# Side-chain preferences of a nanobody modelled against the N-terminal domain of RimO

An isoleucine on a helix marks the centre of the site examined here, offering a nonpolar foothold among glutamate, lysine and arginine side chains. It belongs to the MTTase N-terminal domain of the ribosomal protein uS12 methylthiotransferase RimO from Thermoanaerobacter sp.

Target sequence: KNVGIISLGCHKNTIDSEKMLAILKEKGYNIVNDENKADILIINTCGFIEDAKRESIECIIEMGKLKKHRLKYLIATGCLSERYNKELLKELPELDAVIGTGDFHKIAEVIEKIEK

Starting nanobody (VHH) sequence: EVQLVESGGGLVQPGGSLRLSCAASGFTFSTLYMSWVRQAPGKGLEWIGRILLEILIDYNPSLKSLVTISRDNSKNTLYLQMNSLRAEDTATYYCARAPSHDPSSGDDLDALDYWGQGTTVTVSS

A model of the two together, with the target as the first chain:
Amino acid sequence: KNVGIISLGCHKNTIDSEKMLAILKEKGYNIVNDENKADILIINTCGFIEDAKRESIECIIEMGKLKKHRLKYLIATGCLSERYNKELLKELPELDAVIGTGDFHKIAEVIEKIEK
Amino acid sequence: EVQLVESGGGLVQPGGSLRLSCAASGFTFSTLYMSWVRQAPGKGLEWIGRILLEILIDYNPSLKSLVTISRDNSKNTLYLQMNSLRAEDTATYYCARAPSHDPSSGDDLDALDYWGQGTTVTVSS
């Protein structure tokens, strides 16, 4: 399975994204840089300022369009996802999971659960 | 065909409240910024605010205390709640659609691509 990740906002999100990628590589997932080639796409969101919140939401909407093609699962994580977990799941049906910053170490478990 | 139809306008006394609705059809409502704009008699257009999601709403700072924008995607309907109305709030109120979810689309009057016919609110004793 091909897994892509998009890191938004701050450089701390980049560090968390690299940790998630390391976990997924160890579990045998193939990491891709092109979201059009991903079966699973993770968006590591930022929500500390209004512009970052807007960017994160717009990215989720735009990447959600890929579910018409190859993309099977879309996952949001990061600080916007921590702050607005329930609201994002309610308002953005394209999201298959929303996990917070305290739970990024569980990324492989989350993917296994949504795949069933 | 894209259609936007405002309703809920009318005569209201100063200090009163009014909720305007905008019924949308002909496009995917849930993925676009929707805006409210008003035009007082003899005045230019005044942007009120825009909404993409309930957690992402931008307001004209001068009107923020007077208005609340919301949307119900299950009904394809945009709402404008107005409170503590004054005579200067007398205007025709329009809903309008941005062509994309681009941040500049919803708060730039020239970027709004479809407009309703408007609903008139008169605030008078």

All structures and binding effects described here were computed, and however reasonable they appear, none was measured. Residues are numbered sequentially along each chain, without an antibody numbering scheme.

In the starting model, the central isoleucine, target Ile57, was covered by Leu53, Ile55 and Leu56 of the binder's CDR2 loop. Binder Thr31 and Leu52 rested against target Ile61, binder Tyr33 formed a hydrogen bond with target Glu58, and binder Asp58 made a salt bridge with target Arg54. This design was the initial lead, and each mutant was built on and compared with the current lead.

## 1. His101 to Thr

Changing His101 to Thr in CDR3 was predicted to be harmless, with no clear gain. The histidine had lain against target Glu58 and Glu62, whereas the smaller threonine made no lasting contact. The imidazole's contacts therefore seemed to contribute little, and the current lead was retained.

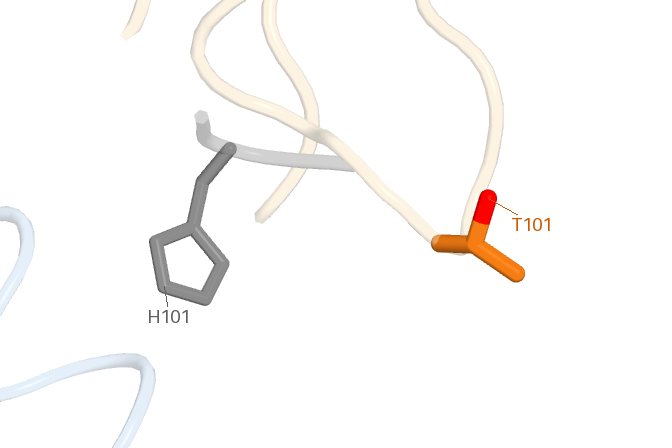
His101 to Thr, with the old binder laid onto the new pose, the old side chain gray and the new one orange; target residues, otherwise blue, are too distant to be drawn. Each close-up shows one of several predicted models, with close polar atoms joined by dashes; only those that persist from model to model count as bonds in the text.

## 2. Arg50 to Thr and Ile55 to Val

When Arg50 to Thr was combined with Ile55 to Val in CDR2, the modelled interaction got weaker. Binder Arg50 had been close to the like-charged target Arg54, while Ile55 had touched target Ile57, Tyr84 and Glu87 and shared a backbone hydrogen bond with Lys53. The mutant could not be placed reliably on the target. Shortening the isoleucine may have cost more than relieving the repulsion gained, but the two effects could not be separated.

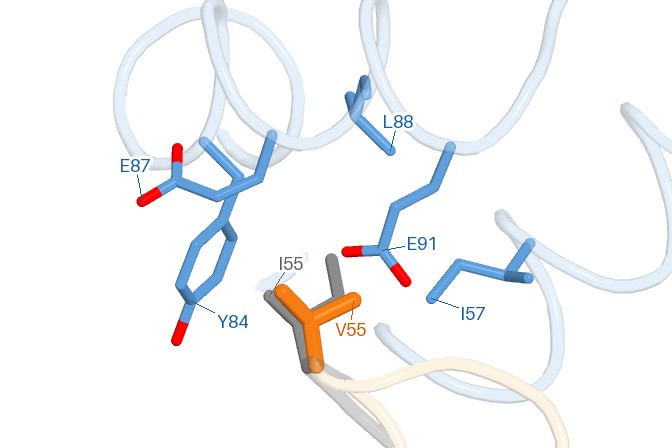
Ile55 to Val, shown with target Ile57, Tyr84, Glu87, Leu88 and Glu91.

## 3. Leu53 to His

The CDR2 change Leu53 to His was predicted to be harmful. Leucine had nestled among target Ile57, Glu91 and Leu92, and no dependable arrangement emerged for the mutant. A flat, polar ring was probably a poor match for this largely aliphatic patch.

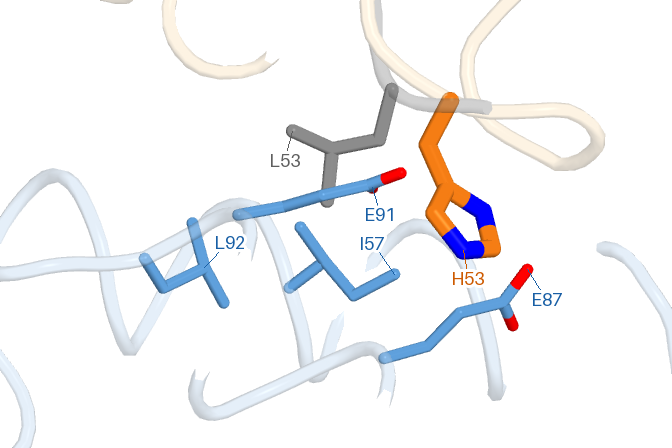
Leu53 to His beside target Ile57, Glu87, Glu91 and Leu92.

## 4. Leu56 to Phe

With Leu56 to Phe, also in CDR2, the modelled interaction became weaker. The leucine had leaned on target Arg54 and Ile57, but the mutant's position on the target was uncertain. Since both side chains are hydrophobic, the bulk or rigidity of the ring was the likelier difficulty.

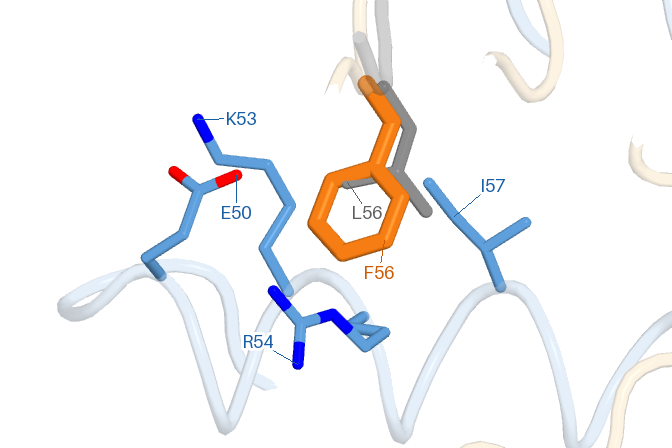
Leu56 to Phe with target Glu50, Lys53, Arg54 and Ile57.

## 5. Leu52 to Phe

Changing Leu52 to Phe weakened the modelled interaction. This CDR2 leucine had met target Ile61, and the mutant gave no trustworthy complex. The space against the helix may have suited a branched aliphatic group better than a broad aromatic one.

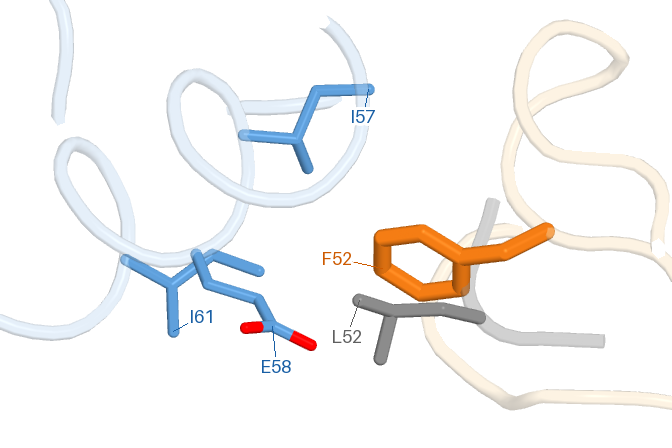
Leu52 to Phe near target Ile57, Glu58 and Ile61.

## 6. Ser100 to Val

Ser100 to Val, in CDR3, was predicted to be helpful, and this mutant became the current lead. Serine had made no persistent contact, whereas valine settled against target Glu58 and Ile61. Its methyl groups plausibly extended the nonpolar cover over the isoleucine and the methylene portion of the glutamate, while adding little bulk.

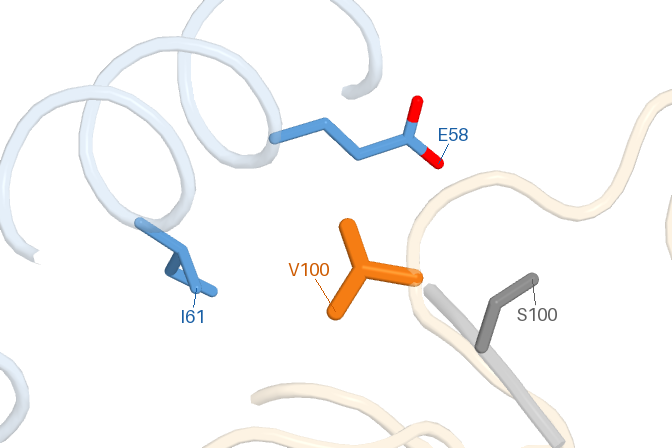
Ser100 to Val with target Glu58 and Ile61.

## 7. Glu54 to Ser and Asp102 to Tyr

Pairing Glu54 to Ser in CDR2 with Asp102 to Tyr in CDR3 made the modelled interaction much stronger, and both changes were carried forward. Binder Glu54 had pressed against another acid, target Glu91. Serine preserved the backbone hydrogen bond to that residue and added a further hydrogen bond. At binder position 102, neither aspartate nor tyrosine held a steady contact.

Each change removed a negative charge from a binder facing a glutamate-rich surface, so reduced repulsion may have contributed. Neither was tested alone, and the gain could be assigned only to the pair.

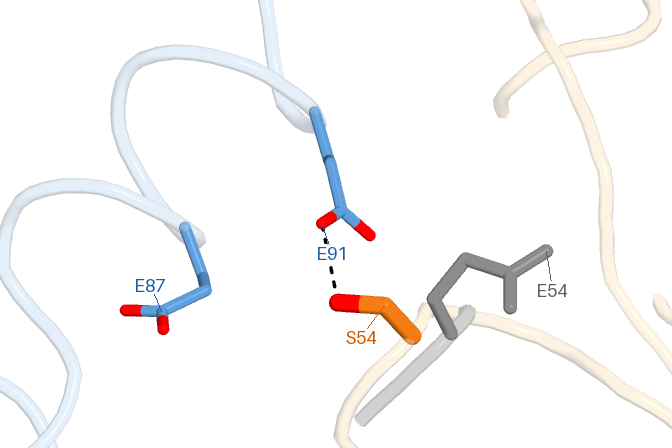
Glu54 to Ser beside target Glu87 and Glu91.

## 8. Thr31 to Ile

In CDR1, Thr31 to Ile was predicted to be very harmful. Both side chains touched target Ile61, and the differences appeared in CDR2. Binder Ile55 lost its backbone hydrogen bond to target Lys53 while gaining packing against Lys53 and Leu88, and binder Leu56 also came against Lys53. The larger residue may have shifted the binder, trading a well-placed hydrogen bond for less useful contacts.

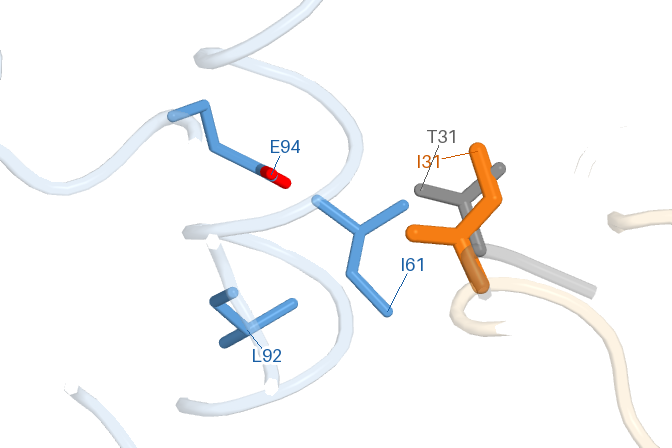
Thr31 to Ile with target Ile61, Leu92 and Glu94.

## 9. Leu56 to Gln and Asp58 to Lys

The mutant carrying Leu56 to Gln and Asp58 to Lys in CDR2 had a far weaker modelled interaction. Leucine had covered target Arg54 and Ile57, and aspartate had formed the salt bridge with Arg54. No reliable binding geometry was found afterwards. A positive charge facing the arginine and a polar amide beside the isoleucine were both plausible liabilities, although their shares remained unknown.

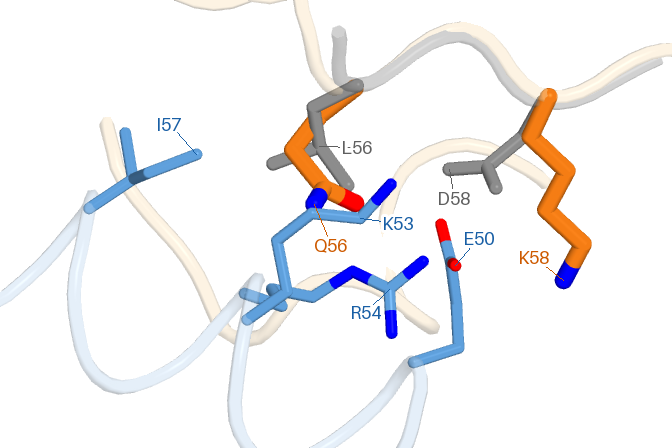
Leu56 to Gln and Asp58 to Lys, with the mutant laid onto the earlier design's pose beside target Glu50, Lys53, Arg54 and Ile57.

## 10. Ser54 to Asn

Ser54 to Asn was predicted to be strongly harmful. The CDR2 serine had been hydrogen-bonded to target Glu91, and the mutant's placement was too uncertain to assign contacts. Size alone was an unlikely cause, because the longer glutamate had been accommodated in the starting design. The amide's geometry, or its effect on loop conformation, may have mattered more.

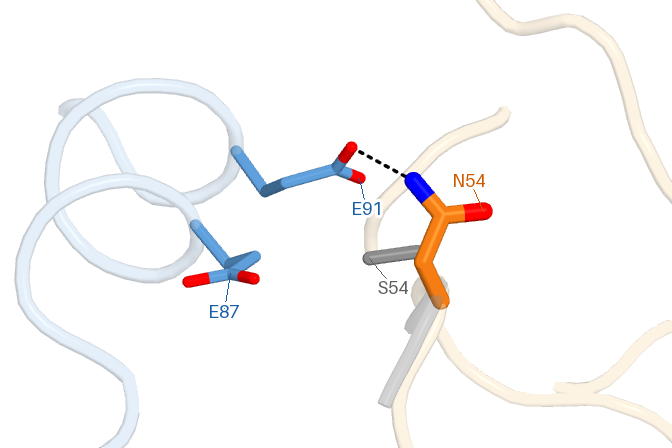
Ser54 to Asn near target Glu87 and Glu91.

## 11. Leu52 to Arg

On changing Leu52 to Arg, the modelled interaction got much weaker. In the current lead, this leucine spanned target Ile57 and Ile61. Arginine kept only the Ile61 contact, and binder Val100 lost its hold on target Glu58. Despite the acids nearby, a long cationic side chain apparently could not replace compact hydrophobic packing.

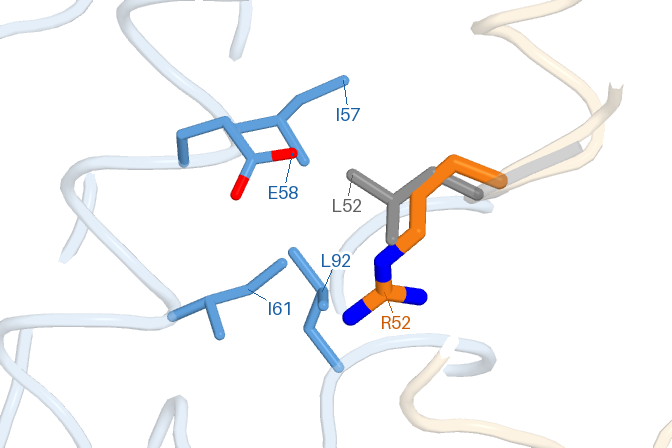
Leu52 to Arg with target Ile57, Glu58, Ile61 and Leu92.

## 12. Leu32 to Tyr

The CDR1 change Leu32 to Tyr was predicted to be very helpful and was adopted into the current lead. Neither residue made sustained contact with the target. Binder Tyr102, however, now lay against target Leu8, Glu55 and Cys59, extending the interface to a strand. The benefit thus appeared indirect, perhaps because the new ring supported CDR3 in a conformation that brought Tyr102 onto the surface.

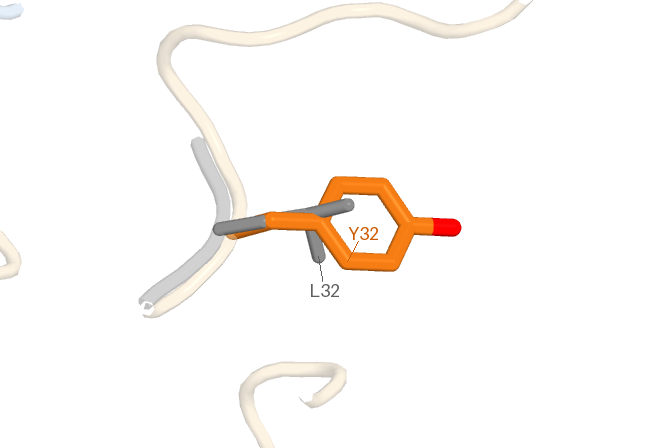
Leu32 to Tyr, with no target residue near enough to be drawn.

## 13. Tyr33 to Asp and Leu56 to Met

Together, Tyr33 to Asp in CDR1 and Leu56 to Met in CDR2 greatly weakened the modelled interaction. Tyrosine had both packed against and hydrogen-bonded to target Glu58. Aspartate gained a salt bridge with target Arg54 but placed its negative charge near Glu58. Methionine kept the leucine's contacts with target Arg54 and Ile57 and added Lys53.

Elsewhere, binder Val100 parted from target Ile61, and binder Tyr102 from target Leu8 and Glu55. These losses suggested a disturbance of CDR3 that the new salt bridge did not offset, though neither change could be blamed individually.

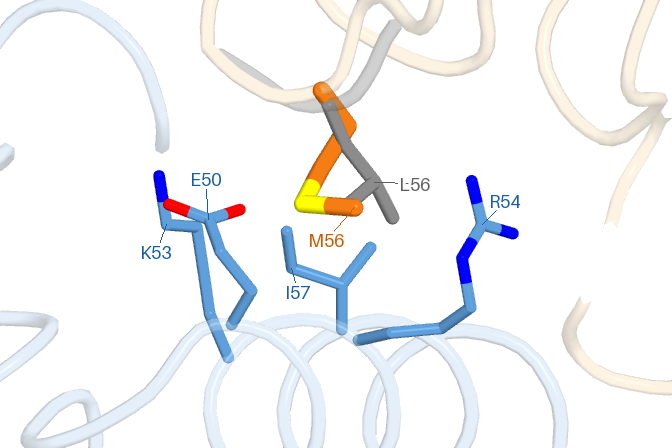
Leu56 to Met beside target Glu50, Lys53, Arg54 and Ile57.

## 14. Leu53 to Asn

Leu53 to Asn was predicted to be highly harmful. Asparagine only grazed target Ile57, Glu91 and Leu92, where leucine had packed. Binder Leu52 also lost target Ile57, although binder Ile55 and Leu56 picked up target Leu88 and Lys53, respectively. Taken with the histidine mutant, this suggested that the patch needed a nonpolar side chain to fill it.

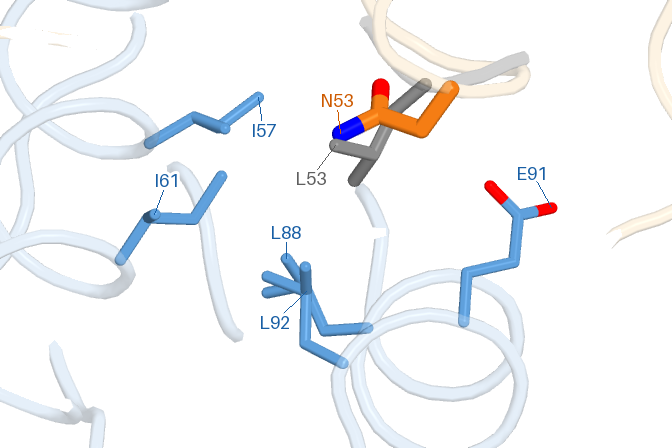
Leu53 to Asn with target Ile57, Ile61, Leu88, Glu91 and Leu92.

## 15. Tyr102 to Phe

Changing Tyr102 to Phe left the modelled interaction essentially unchanged, and the current lead kept its tyrosine. Both rings contacted target Leu8, Glu55, Cys59 and Glu62. The mutant lacked the backbone hydrogen bond to Glu62 but additionally touched target Glu58. The aromatic ring therefore seemed to supply most of this position's value, with the hydroxyl dispensable.

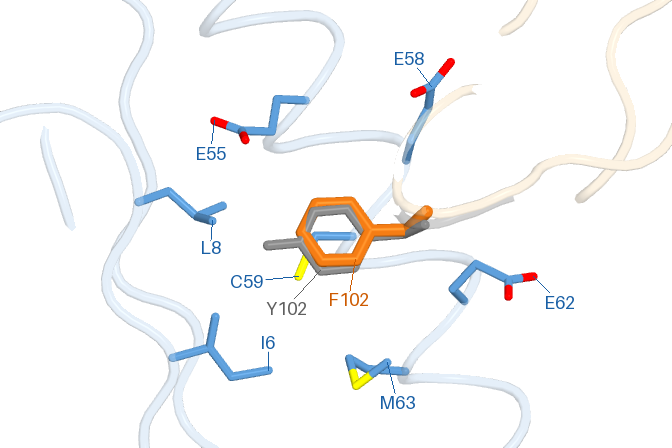
Tyr102 to Phe among target Ile6, Leu8, Glu55, Glu58, Cys59, Glu62 and Met63.

## 16. Ser30 to Phe

With Ser30 to Phe in CDR1, the modelled interaction became far weaker. Serine had only brushed target Ile61, Glu91 and Pro93, whereas phenylalanine lay against Leu92 and Pro93. Binder Leu56 gained contact with target Lys53, but the backbone hydrogen bond between that lysine and binder Ile55 disappeared. As with Thr31 to Ile, extra bulk at this edge may have displaced CDR2.

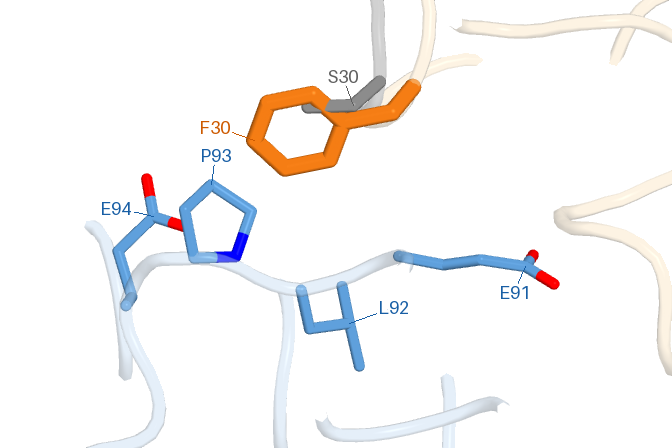
Ser30 to Phe near target Glu91, Leu92, Pro93 and Glu94.

## 17. Leu52 to Asn

The change Leu52 to Asn was predicted to be severely harmful. Leucine had bridged target Ile57 and Ile61, and the mutant adopted no well-defined position. Aromatic, charged and small polar replacements had now all fared worse, implying that both the shape and the hydrophobicity of leucine mattered.

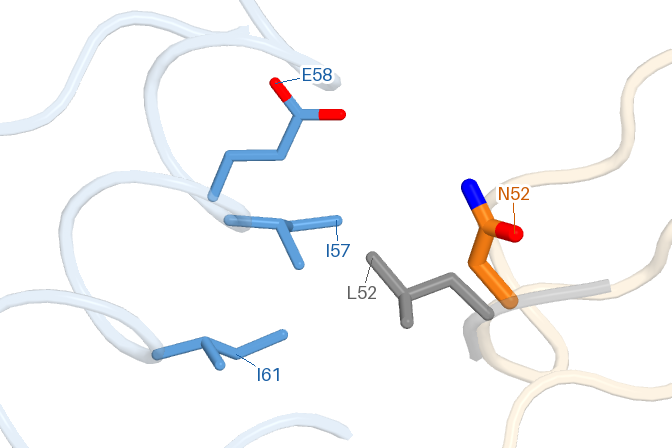
Leu52 to Asn with target Ile57, Glu58 and Ile61.

## 18. Ser30 to Lys

Ser30 to Lys made the modelled interaction weaker. Lysine rested on target Pro93, replacing the serine's glancing contacts, and formed no salt bridge with the nearby glutamates. The contacts did not explain the loss, although both replacements tried here were larger than serine.

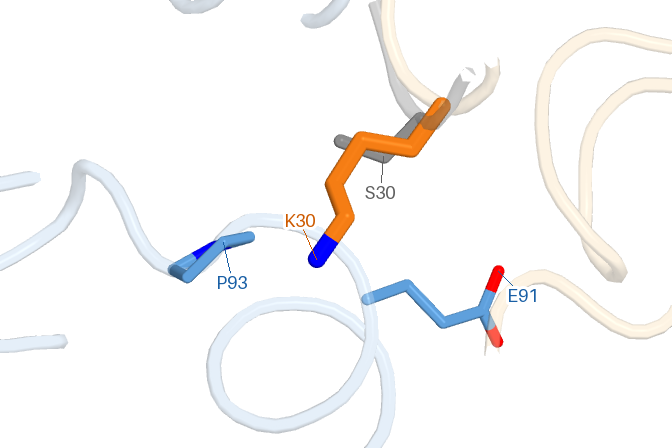
Ser30 to Lys beside target Glu91 and Pro93.

## The resulting design and the preferences of the site

The best design overall was mutant 12, which combined Leu32 to Tyr, Glu54 to Ser, Ser100 to Val and Asp102 to Tyr. Its modelled interaction was much stronger than that of the starting nanobody, and its interface was predicted with confidence.

Final sequence: EVQLVESGGGLVQPGGSLRLSCAASGFTFSTYYMSWVRQAPGKGLEWIGRILLSILIDYNPSLKSLVTISRDNSKNTLYLQMNSLRAEDTATYYCARAPVHYPSSGDDLDALDYWGQGTTVTVSS

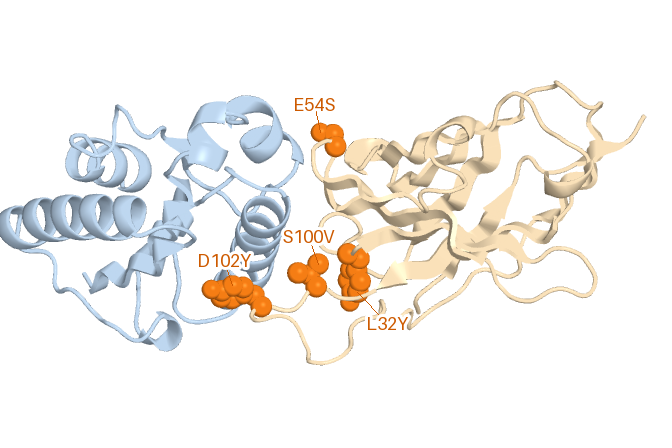
The whole final complex, with the target pale blue, the binder pale orange and the side chains that differ from the start as orange spheres.

The predictions favored an aliphatic core, with binder Leu52, Leu53, Ile55 and Leu56 surrounding target Ile57, and binder Val100 joining Leu52 and Thr31 on target Ile61. Around this core, the best models paired binder Tyr33 with target Glu58, binder Ser54 with target Glu91, and binder Asp58 with target Arg54, although Tyr33 and Asp58 were altered only in double mutants. They also favored tyrosine or phenylalanine at binder position 102, facing target Leu8 and Cys59, with binder Tyr32 as a likely indirect support.

The predictions argued against polar or charged replacements at binder positions 52 and 53, phenylalanine at 52 or 56, asparagine at 54, and larger side chains at 30 and 31. Acids at 54 and 102 were disfavored as a pair. In these models, the target was best matched by close-fitting nonpolar side chains at the centre, complementary polar groups around them, and small residues at the CDR1 edge.